Designing a minibinder against PurS

The target is phosphoribosylformylglycinamidine synthase subunit PurS, from Cyanobacteriota.

Target sequence: MSQKFNSRVYVTLRPSVLDTAGTAVESGLHQLGYQGVENVRIGKYIELSITAANKEEADQQLHAMCDQLLANPVIENYCFELIPVEE

Starting binder sequence: NERLEIVREVSESHYDKLMDALENGASTKEEFDEILLRLYEESAEKFIEKYKERGLYDSLEFIKYSIKFQEALDIINKEYRILVREKLAQ

Modelled complex:
């Protein structure tokens, strides 16, 4: 039997990697008066659905998809949520 | 325009260095990964330096073109990873 899962995938640059967009946004917020803002990071948010035999299999497939395409493991971290879809 | 020119200059330099690494610079996945990380850091630093040197470091345009720069590098880095995978499979 197979099950459908909704997934939310979060991809961000590794903490040590310079984030030029985050730096620019932080600068802009400072100019708008939000001087207490720091460490702005810009990431990617991806929504998808996946069909698998069970949650463990869906988890394994999502890790593979992130490693192969959705993220670049050299410079990015990822995490995701799996939410079963009720029939 | 001068802001867009910087995006192009730095992203093209980044691409050229990665392609050189594919041809001349490495033989293992670990070596290719280390090169990508190093060059990504260098390119990000160069981008910011060029904006500062030319007095283009204002809030709205800096944000706009920093995002365009990251999008360009994401595409280039993805192509590099594909090419590395193909080279290592030979």
């Amino acid at each position: 039997m197979s099950q459908k899962f909704n997934s939310r995938v979060y991809v961000t640059l590794r903490p040590s990697v310079l984030d030029t967009a985050g730096t620019a946004v932080e600068s802009g917020l400072h100019q708008l008066g939000y001087q207490g803002v720091e460490n702005v990071r810009i990431g990617k948010y991806i929504e998808l659905s996946i069909t698998a035999a069970n949650k463990e299999e869906a988890d394994q497939q999502l890790h593979a998809m992130c490693d192969q395409l959705l993220a670049n493991p050299v410079i990015e971290n990822y995490c995701f949520e799996l939410i079963p879809v009720e029939e | 325009n001068e802001r867009l020119e910087i995006v192009r200059e730095v992203s093209e330099s980044h691409y050229d260095k990665l392609m050189d690494a594919l041809e001349n610079g490495a033989s293992t996945k670990e070596e290719f990964d280390e090169i990508l990380l190093r060059l990504y850091e260098e390119s990000a630093e160069k981008f910011i330096e060029k904006y500062k040197e030319r007095g283009l470091y204002d809030s709205l345009e800096f944000i706009k073109y920093s995002i365009k720069f990251q999008e360009a590098l994401d595409i280039i880095n993805k192509e590099y990873r594909i090419l590395v995978r193909e080279k290592l499979a030979q």

Every structure and binding effect described here is computed, and none is measured.

Q: The first mutant is D74A+R81M, and the starting design is the reference. In the binder's third helix, Asp74 lies near the target's like-charged Glu76, while Arg81 hydrogen-bonds to the target backbone at Asp67 and Ala71 and rests against Asn72. Is the mutant predicted to bind less well than the reference?

A: Yes, less well, and it has no reliable placement on the target. Methionine cannot make arginine's hydrogen bonds, which may outweigh any relief from removing the negative charge.

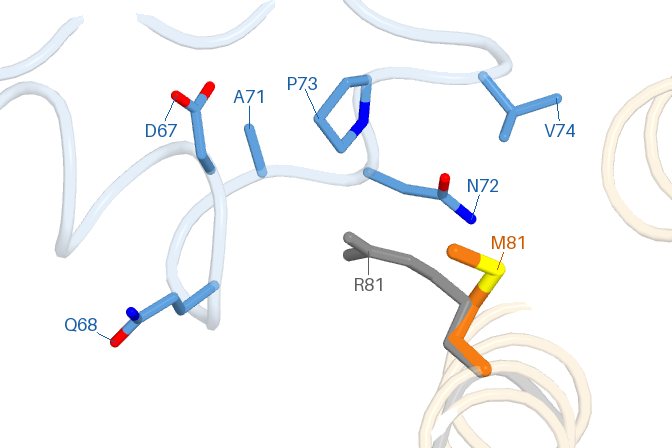
R81M, overlaid on the earlier design's pose near the target's Asp67, Ala71 and Asn72, with the old side chain gray, the new one orange and target residues blue. Dashes in these pictures mark polar contacts in a single prediction; the description keeps to bonds found in a majority of the models.

Q: E41N+R81N replaces the same arginine and also Glu41, in the binder's second helix, which hydrogen-bonds to the backbone of the target's Leu18. Is the interaction likely to be reinforced?

A: Yes, the prediction is for a much stronger interaction, and this mutant becomes the reference. Asn41 bonds to the target backbone at both Ser16 and Leu18, and Asn81 bonds to the target's Asn72. The binder's Lys78 also gains a hydrogen bond to the backbone of the target's Leu69. Short amides, able to donate and accept hydrogen bonds, seem to suit these target loops, though the two mutations' shares cannot be separated.

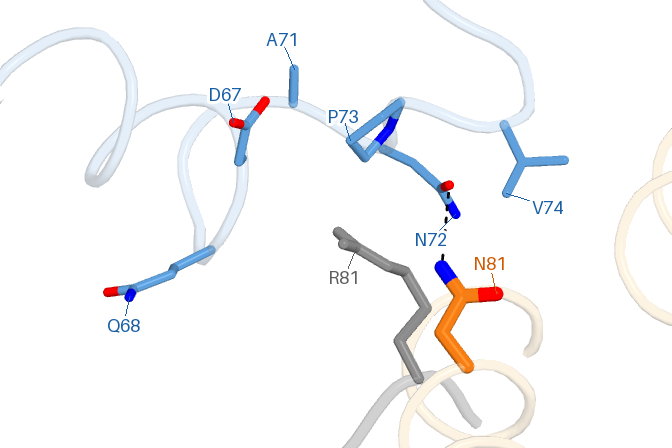
R81N beside the target's Asp67, Ala71 and Asn72.

Q: I48Y+S66L replaces the binder's Ile48, which sits against the target's Leu18, Thr20 and Thr23, and Ser66, which touches Thr20 and hydrogen-bonds to it through its own backbone. How would this change the interaction?

A: It is predicted to weaken it greatly, leaving the binding pose uncertain. Both new side chains are larger and may crowd the start of the target helix at Thr20.

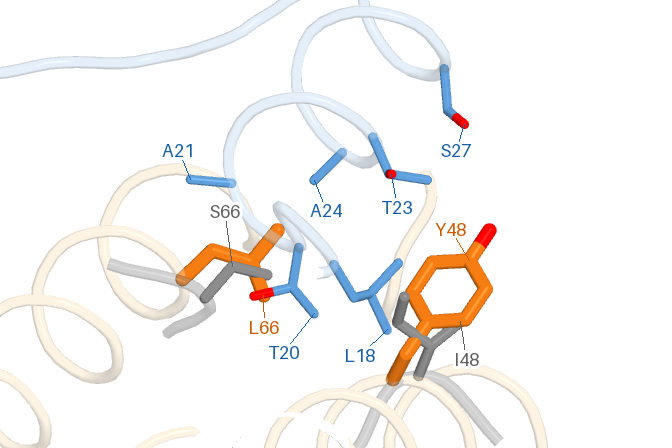
I48Y+S66L around the target's Leu18, Thr20, Thr23 and Ala24.

Q: In Y40F+N41F, the binder gives up Tyr40, which lies against the target's Leu13, Val17 and Ile75, and Asn41, bonded to the target backbone at Ser16 and Leu18. Where does this mutant stand relative to the reference?

A: Far behind in predicted binding, with no dependable pose. Phe40 keeps the ring and loses only a hydroxyl, so the likelier problem is Phe41, whose side chain cannot bond to the loop backbone.

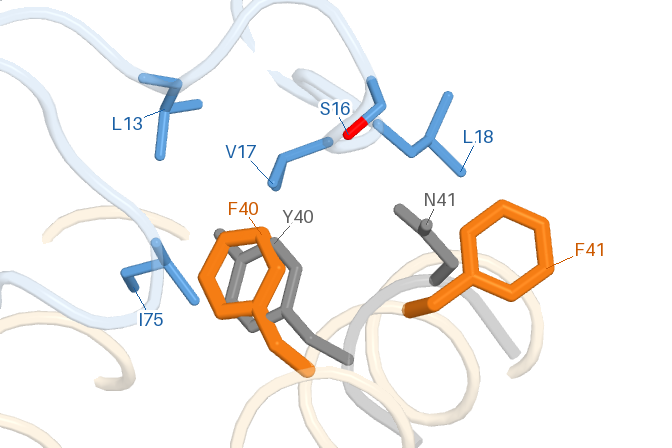
Y40F+N41F with the target's Leu13, Ser16, Val17, Leu18 and Ile75.

Q: E45V+Q70Y changes the binder's Glu45, which rests on the target's Leu18, and Gln70, which hydrogen-bonds to the target's Asp19 and Thr20 and touches Ala21. Is it expected to bind less well than the reference?

A: Yes, far less well. Val45 only grazes Leu18, and Tyr70 instead meets the target's Leu13 and bonds to its Glu76. New links also appear from the binder's Ser59, Ser66 and Asp74 to the target's Gln31, Ala21 and Lys44, respectively. The binder seems to have shifted, and these gains apparently fail to replace the glutamine's bonds and the packing on Leu18.

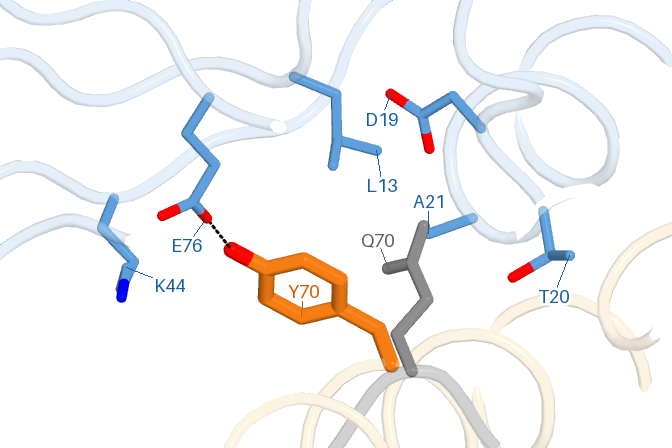
Q70Y among the target's Leu13, Asp19, Thr20 and Glu76.

Q: S66Q+N81I alters the binder's third helix at Ser66, which sits against the target's Thr20, and at Asn81, which bonds to the target's Asn72. Is the interaction likely to be reinforced?

A: No, it is likely to be badly undermined, and no convincing pose emerges. Glutamine may be too long for the space beside Thr20, and isoleucine has no polar group to offer Asn72.

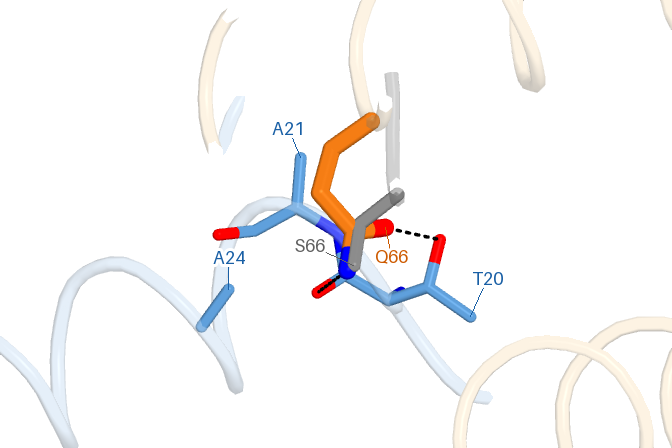
S66Q next to the target's Thr20, Ala21 and Ala24.

Q: L36F+S66A replaces the binder's Leu36, a second-helix residue touching the target's Val74, and Ser66, with its backbone bond to the target's Thr20. How would the interaction change?

A: The modelled interaction weakens sharply. Phe36 spreads across the target's Asn72, Val74 and Ile75, while Ala66 still touches Thr20 but without the bond. The binder's Lys78 and Asn81 also lose their bonds to the target's Leu69 and Asn72. The larger ring may push that loop away from its polar partners.

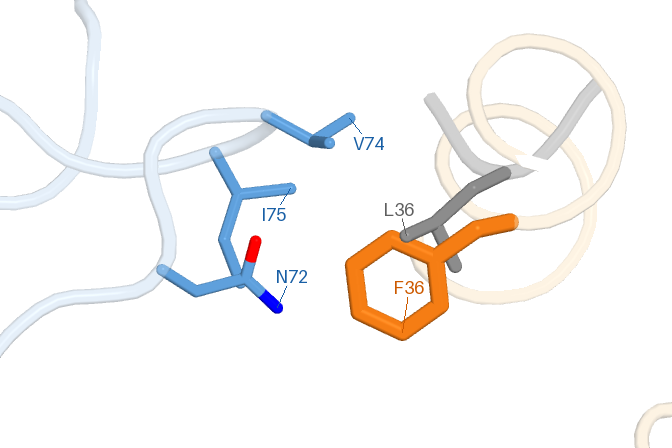
L36F with the target's Asn72, Val74 and Ile75.

Q: D33S+F47W changes the binder's second helix where Asp33 meets the target's Val74 and Phe47 meets its Thr20. Where does this mutant stand relative to the reference?

A: Far behind, by prediction. Both new residues keep the same partners, and the binder's Gln70 even gains a bond to the backbone of the target's Ala21. The contacts do not explain the drop.

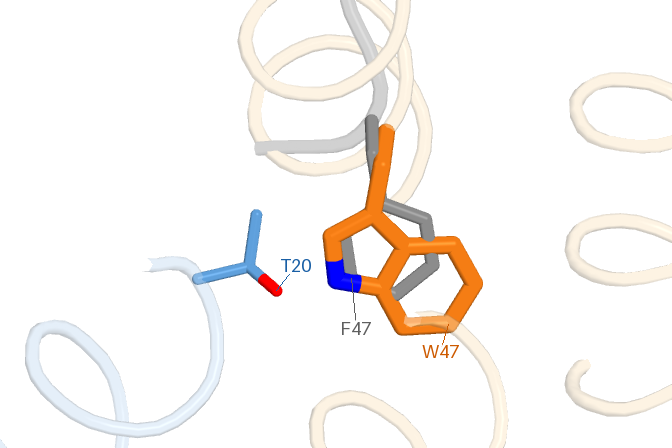
F47W beside the target's Thr20.

Q: D33Y+N41M replaces the binder's Asp33, next to the target's Val74, and Asn41, which holds the target backbone at Ser16 and Leu18. Is it predicted to bind less well than the reference?

A: Yes, much less well, and how it would sit on the target is unclear. Methionine lacks the amide that bonds to the loop, and tyrosine may be too bulky beside Val74.

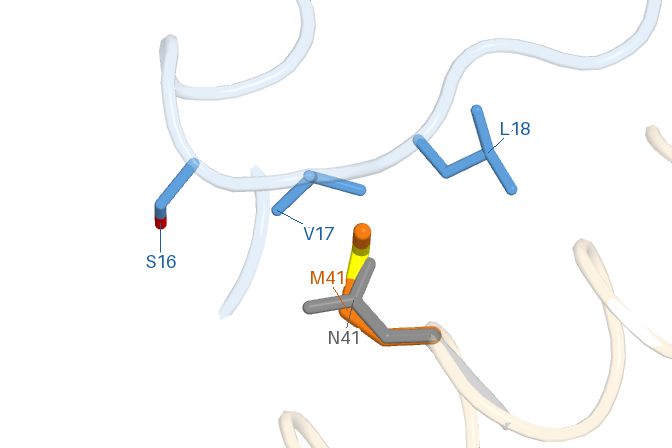
N41M, overlaid on the earlier design's pose, near the target's Ser16, Val17 and Leu18.

Q: Q70F+K78N removes the binder's Gln70, bonded to the target's Asp19 and Thr20, and Lys78, which bonds to the backbone of the target's Leu69 but lies near its like-charged Lys44. Is the interaction likely to be reinforced?

A: No, it is likely to be severely undermined, with no trustworthy pose. As with tyrosine earlier, a ring at 70 probably cannot stand in for the amide. Asn78 may also be too short to reach Leu69.

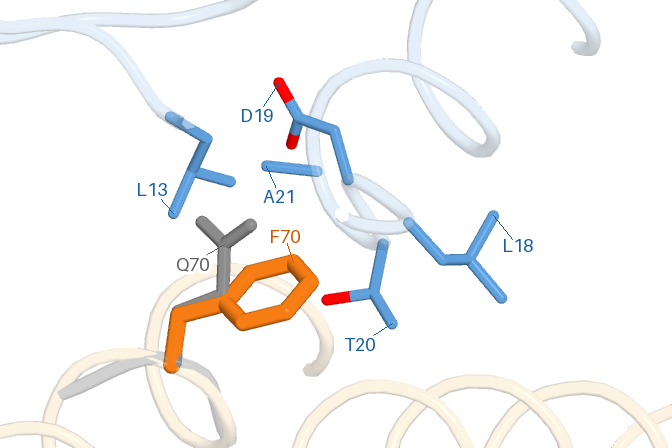
Q70F, overlaid on the earlier design's pose, near the target's Leu13, Asp19, Thr20 and Ala21.

Q: D33S+F47V shrinks the binder's Asp33 and Phe47, which touch the target's Val74 and Thr20, respectively. How would this change the interaction?

A: It is predicted to weaken it greatly, and the binder finds no settled position. Valine may leave a gap at Thr20. However, both this mutant and the one with Trp47 carry Ser33, so the loss of Asp33 could account for either result.

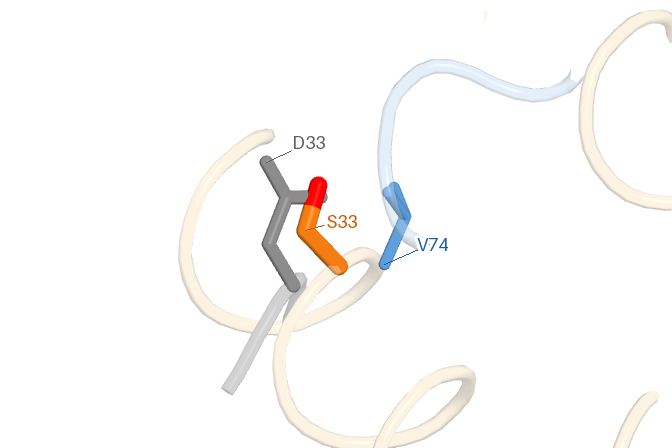
D33S beside the target's Val74.

Q: L36Q+K78L replaces the binder's Leu36, against the target's Val74, and Lys78, which reaches the backbone of the target's Leu69 near Lys44. Where does it stand relative to the reference?

A: Behind it in computed binding. Gln36 keeps Val74 and adds a bond to the target's Asn72, but Leu78 makes no lasting contact, and the binder's Gln70 loses its bond to the target's Thr20. The lost bonds seem to matter more than the new one or the removal of charge repulsion.

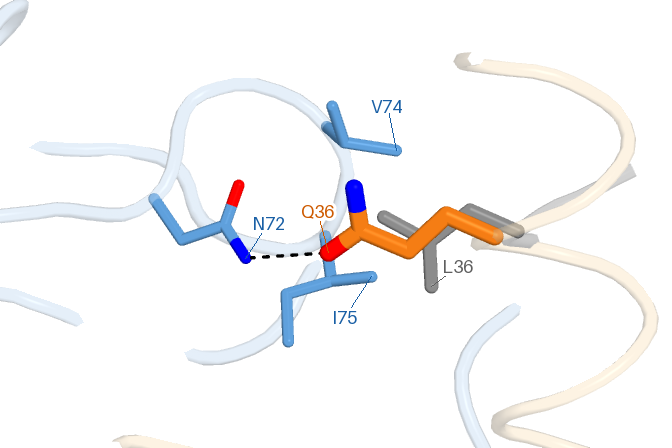
L36Q with the target's Asn72, Val74 and Ile75.

Q: F62Y+I67V changes the binder's third helix at Phe62, which lies on the target's Ala24 and Ser27, and at Ile67, which just brushes its Ala21. Is it expected to bind less well than the reference?

A: No, about as well, and the reference stays. Tyr62 covers the same residues, and Val67 is just as marginal. There appears to be room for the added hydroxyl and little need for the lost methyl group.

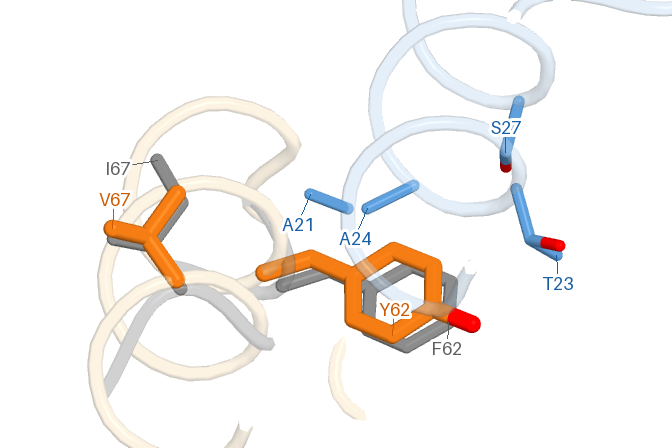
F62Y+I67V facing the target's Ala21, Ala24 and Ser27.

Q: Y57E+N77D replaces Tyr57, in a binder loop that skims the target's Gln31, and Asn77, in the third helix and only lightly touching the target's Asn72 and Ile75. Is the interaction likely to be reinforced?

A: Yes, it is likely reinforced, and this mutant becomes the reference, carrying Asn41 and Asn81 forward too. Glu57 bonds to Gln31 through its own backbone, while Asp77 remains on the fringe. The loop may settle closer without the ring, though the added negative charge at either site could also contribute.

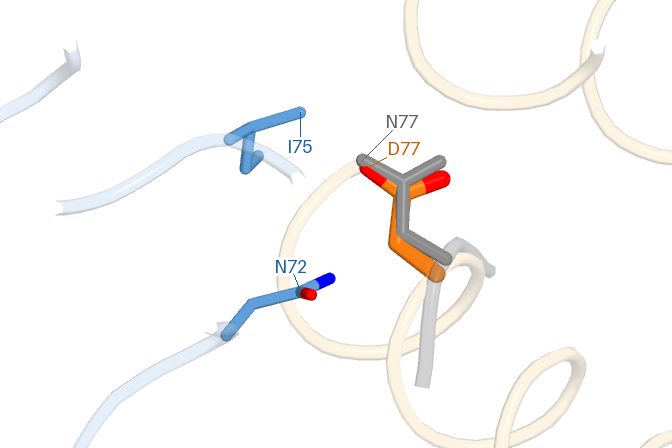
N77D near the target's Asn72 and Ile75.

Q: S11A+D16E changes Ser11 and Asp16 in the binder's first helix, neither of which keeps any contact with the target. How would this change the interaction?

A: It likely wouldn't change it, and the reference is kept. The new residues also stay clear of the target, so these mild substitutions presumably leave the binding face undisturbed.

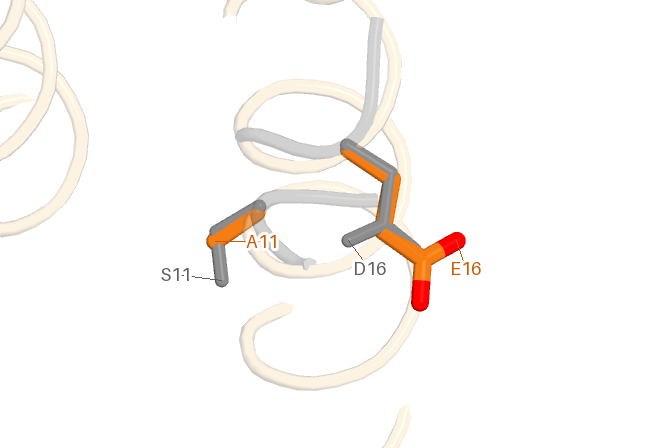
S11A+D16E, with no target residue close enough to be drawn.

Q: D33N+S66P replaces the binder's Asp33, beside the target's Val74, and Ser66, whose backbone bonds to the target's Thr20. Where does this mutant stand relative to the reference?

A: Far behind in predicted binding, without a credible pose. Proline lacks a backbone NH and tends to kink helices, so it probably distorts the third helix where it meets Thr20. That obscures any effect of Asn33.

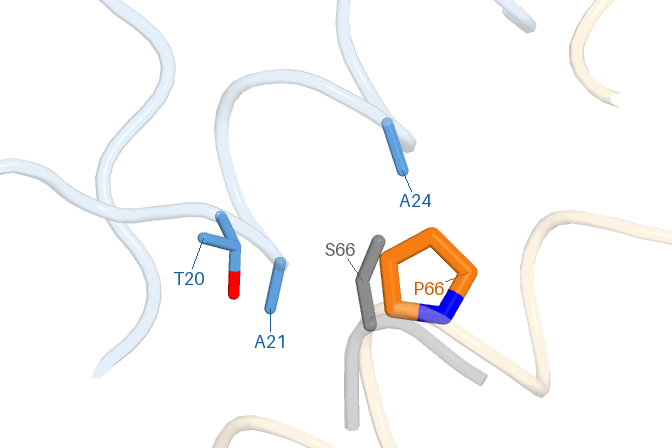
S66P next to the target's Thr20, Ala21 and Ala24.

Q: A44V+S66A enlarges the binder's Ala44, which touches the target's Leu18, and trims Ser66 beside the target's Thr20. Is it predicted to bind less well than the reference?

A: Yes, less well. Val44 reaches Thr20 as well as Leu18, and Ala66 again touches Thr20 without bonding. The binder's Asn41 gains packing on Leu18, but its Ile48 loses Leu18 and Thr20, and its Gln70 trades the target's Asp19 for the backbone of Ala21. Valine may displace its neighbours here, though Ala66 could be responsible too.

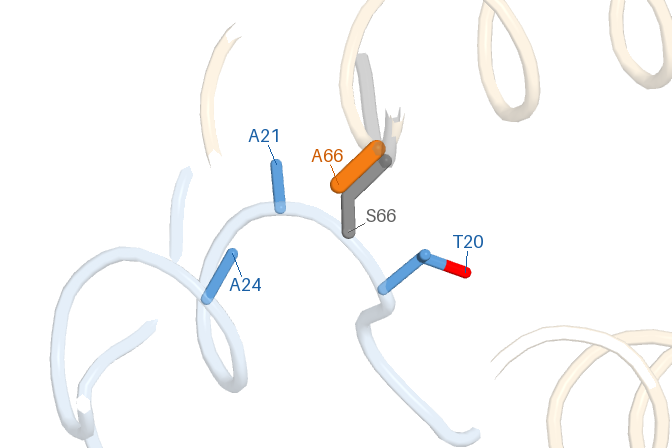
S66A next to the target's Thr20, Ala21 and Ala24.

Q: N41S+E57P replaces the binder's Asn41, bonded to the target backbone at Ser16 and Leu18, and Glu57, whose backbone bonds to the target's Gln31. Is the interaction likely to be reinforced?

A: No, it is likely to be heavily undermined. Neither new residue stays in touch with the target, although the binder's Tyr40 picks up the target's Leu13. Serine is polar but probably too short to span the gap, and proline may reshape the binder's loop.

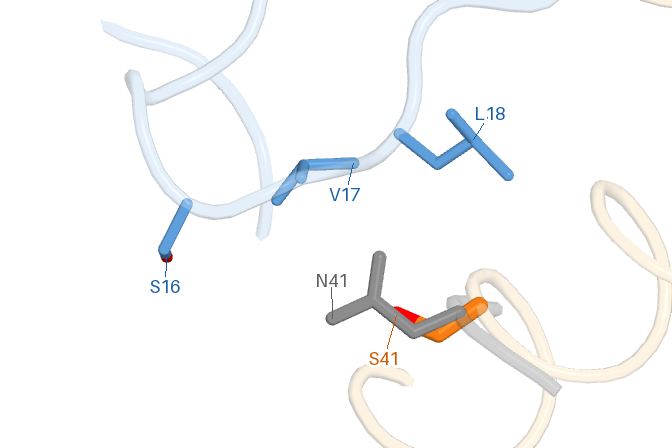
N41S near the target's Ser16, Val17 and Leu18.

Q: N41M+K78L puts hydrophobic side chains in place of the binder's Asn41 and Lys78, which bond to the target backbone at Ser16 and Leu18, and at Leu69, respectively. How would this change the interaction?

A: It is predicted to weaken it greatly. Met41 only grazes Ser16, and Leu78 rests on Leu69 without bonding. The binder's Tyr40 gains the target's Leu13, while its Ile48 loses Leu18. Nonpolar contact seems a poor substitute where the target presents backbone groups that need partners.

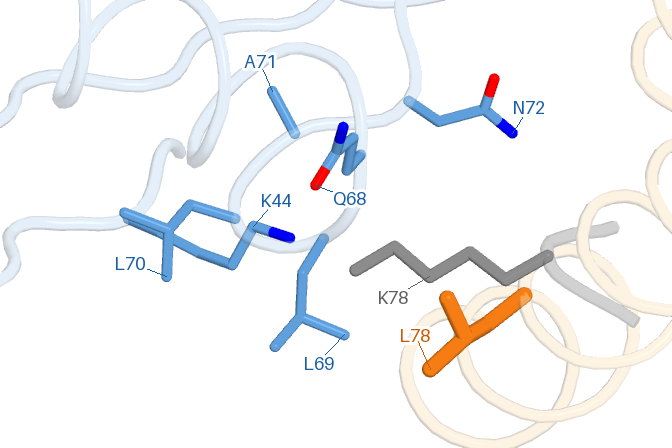
K78L with the target's Lys44, Leu69 and Asn72.

Q: Which design is best overall?

A: The one carrying E41N+Y57E+N77D+R81N. It is predicted to bind far better than the starting design, and its interface is modelled with confidence.

Final binder sequence: NERLEIVREVSESHYDKLMDALENGASTKEEFDEILLRLYNESAEKFIEKYKERGLEDSLEFIKYSIKFQEALDIIDKEYNILVREKLAQ

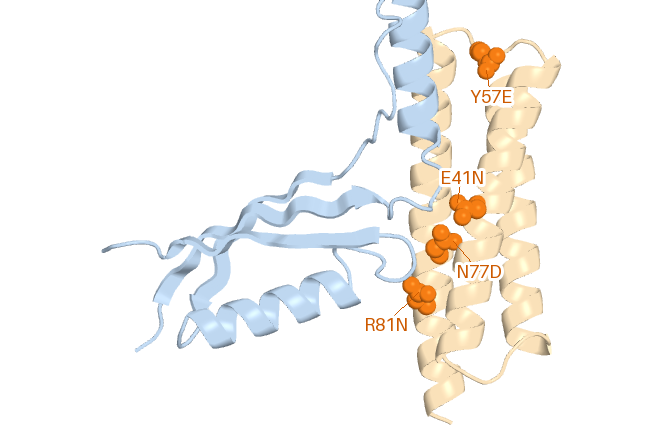
The final complex, with the target pale blue, the binder pale orange and the side chains that differ from the start as orange spheres.

Q: What does this target want from a binder?

A: The predictions favor polar side chains of suitable reach along the target's loops. On the binder, these are Asn41 for the backbone of Ser16 and Leu18, Gln70 for Asp19 and Thr20, Lys78 for the backbone of Leu69, and Asn81 for Asn72. The binder's Glu57 adds a backbone bond to the target's Gln31, and its Asp74 forms a salt bridge with the target's Lys44.

They also favor a close, mostly nonpolar fit around the target's Leu18 and Thr20, from a small Ala44, a branched Ile48 and the rings of Phe47 and Phe69, with Glu45 alongside and a compact serine at 66. The binder's Ile63 and a phenylalanine or tyrosine at 62 cover the target helix around Ala24. Its Asp33 and Leu36 meet the target's Val74, and its Tyr40 meets Val17 and Ile75.

The predictions argue against hydrophobic replacements at binder positions 41, 70, 78 and 81, extra bulk around the target's Thr20, any of the substitutes tried for Ser66, and proline at the interface. Because every mutant carries paired mutations, these preferences are inferences about individual positions.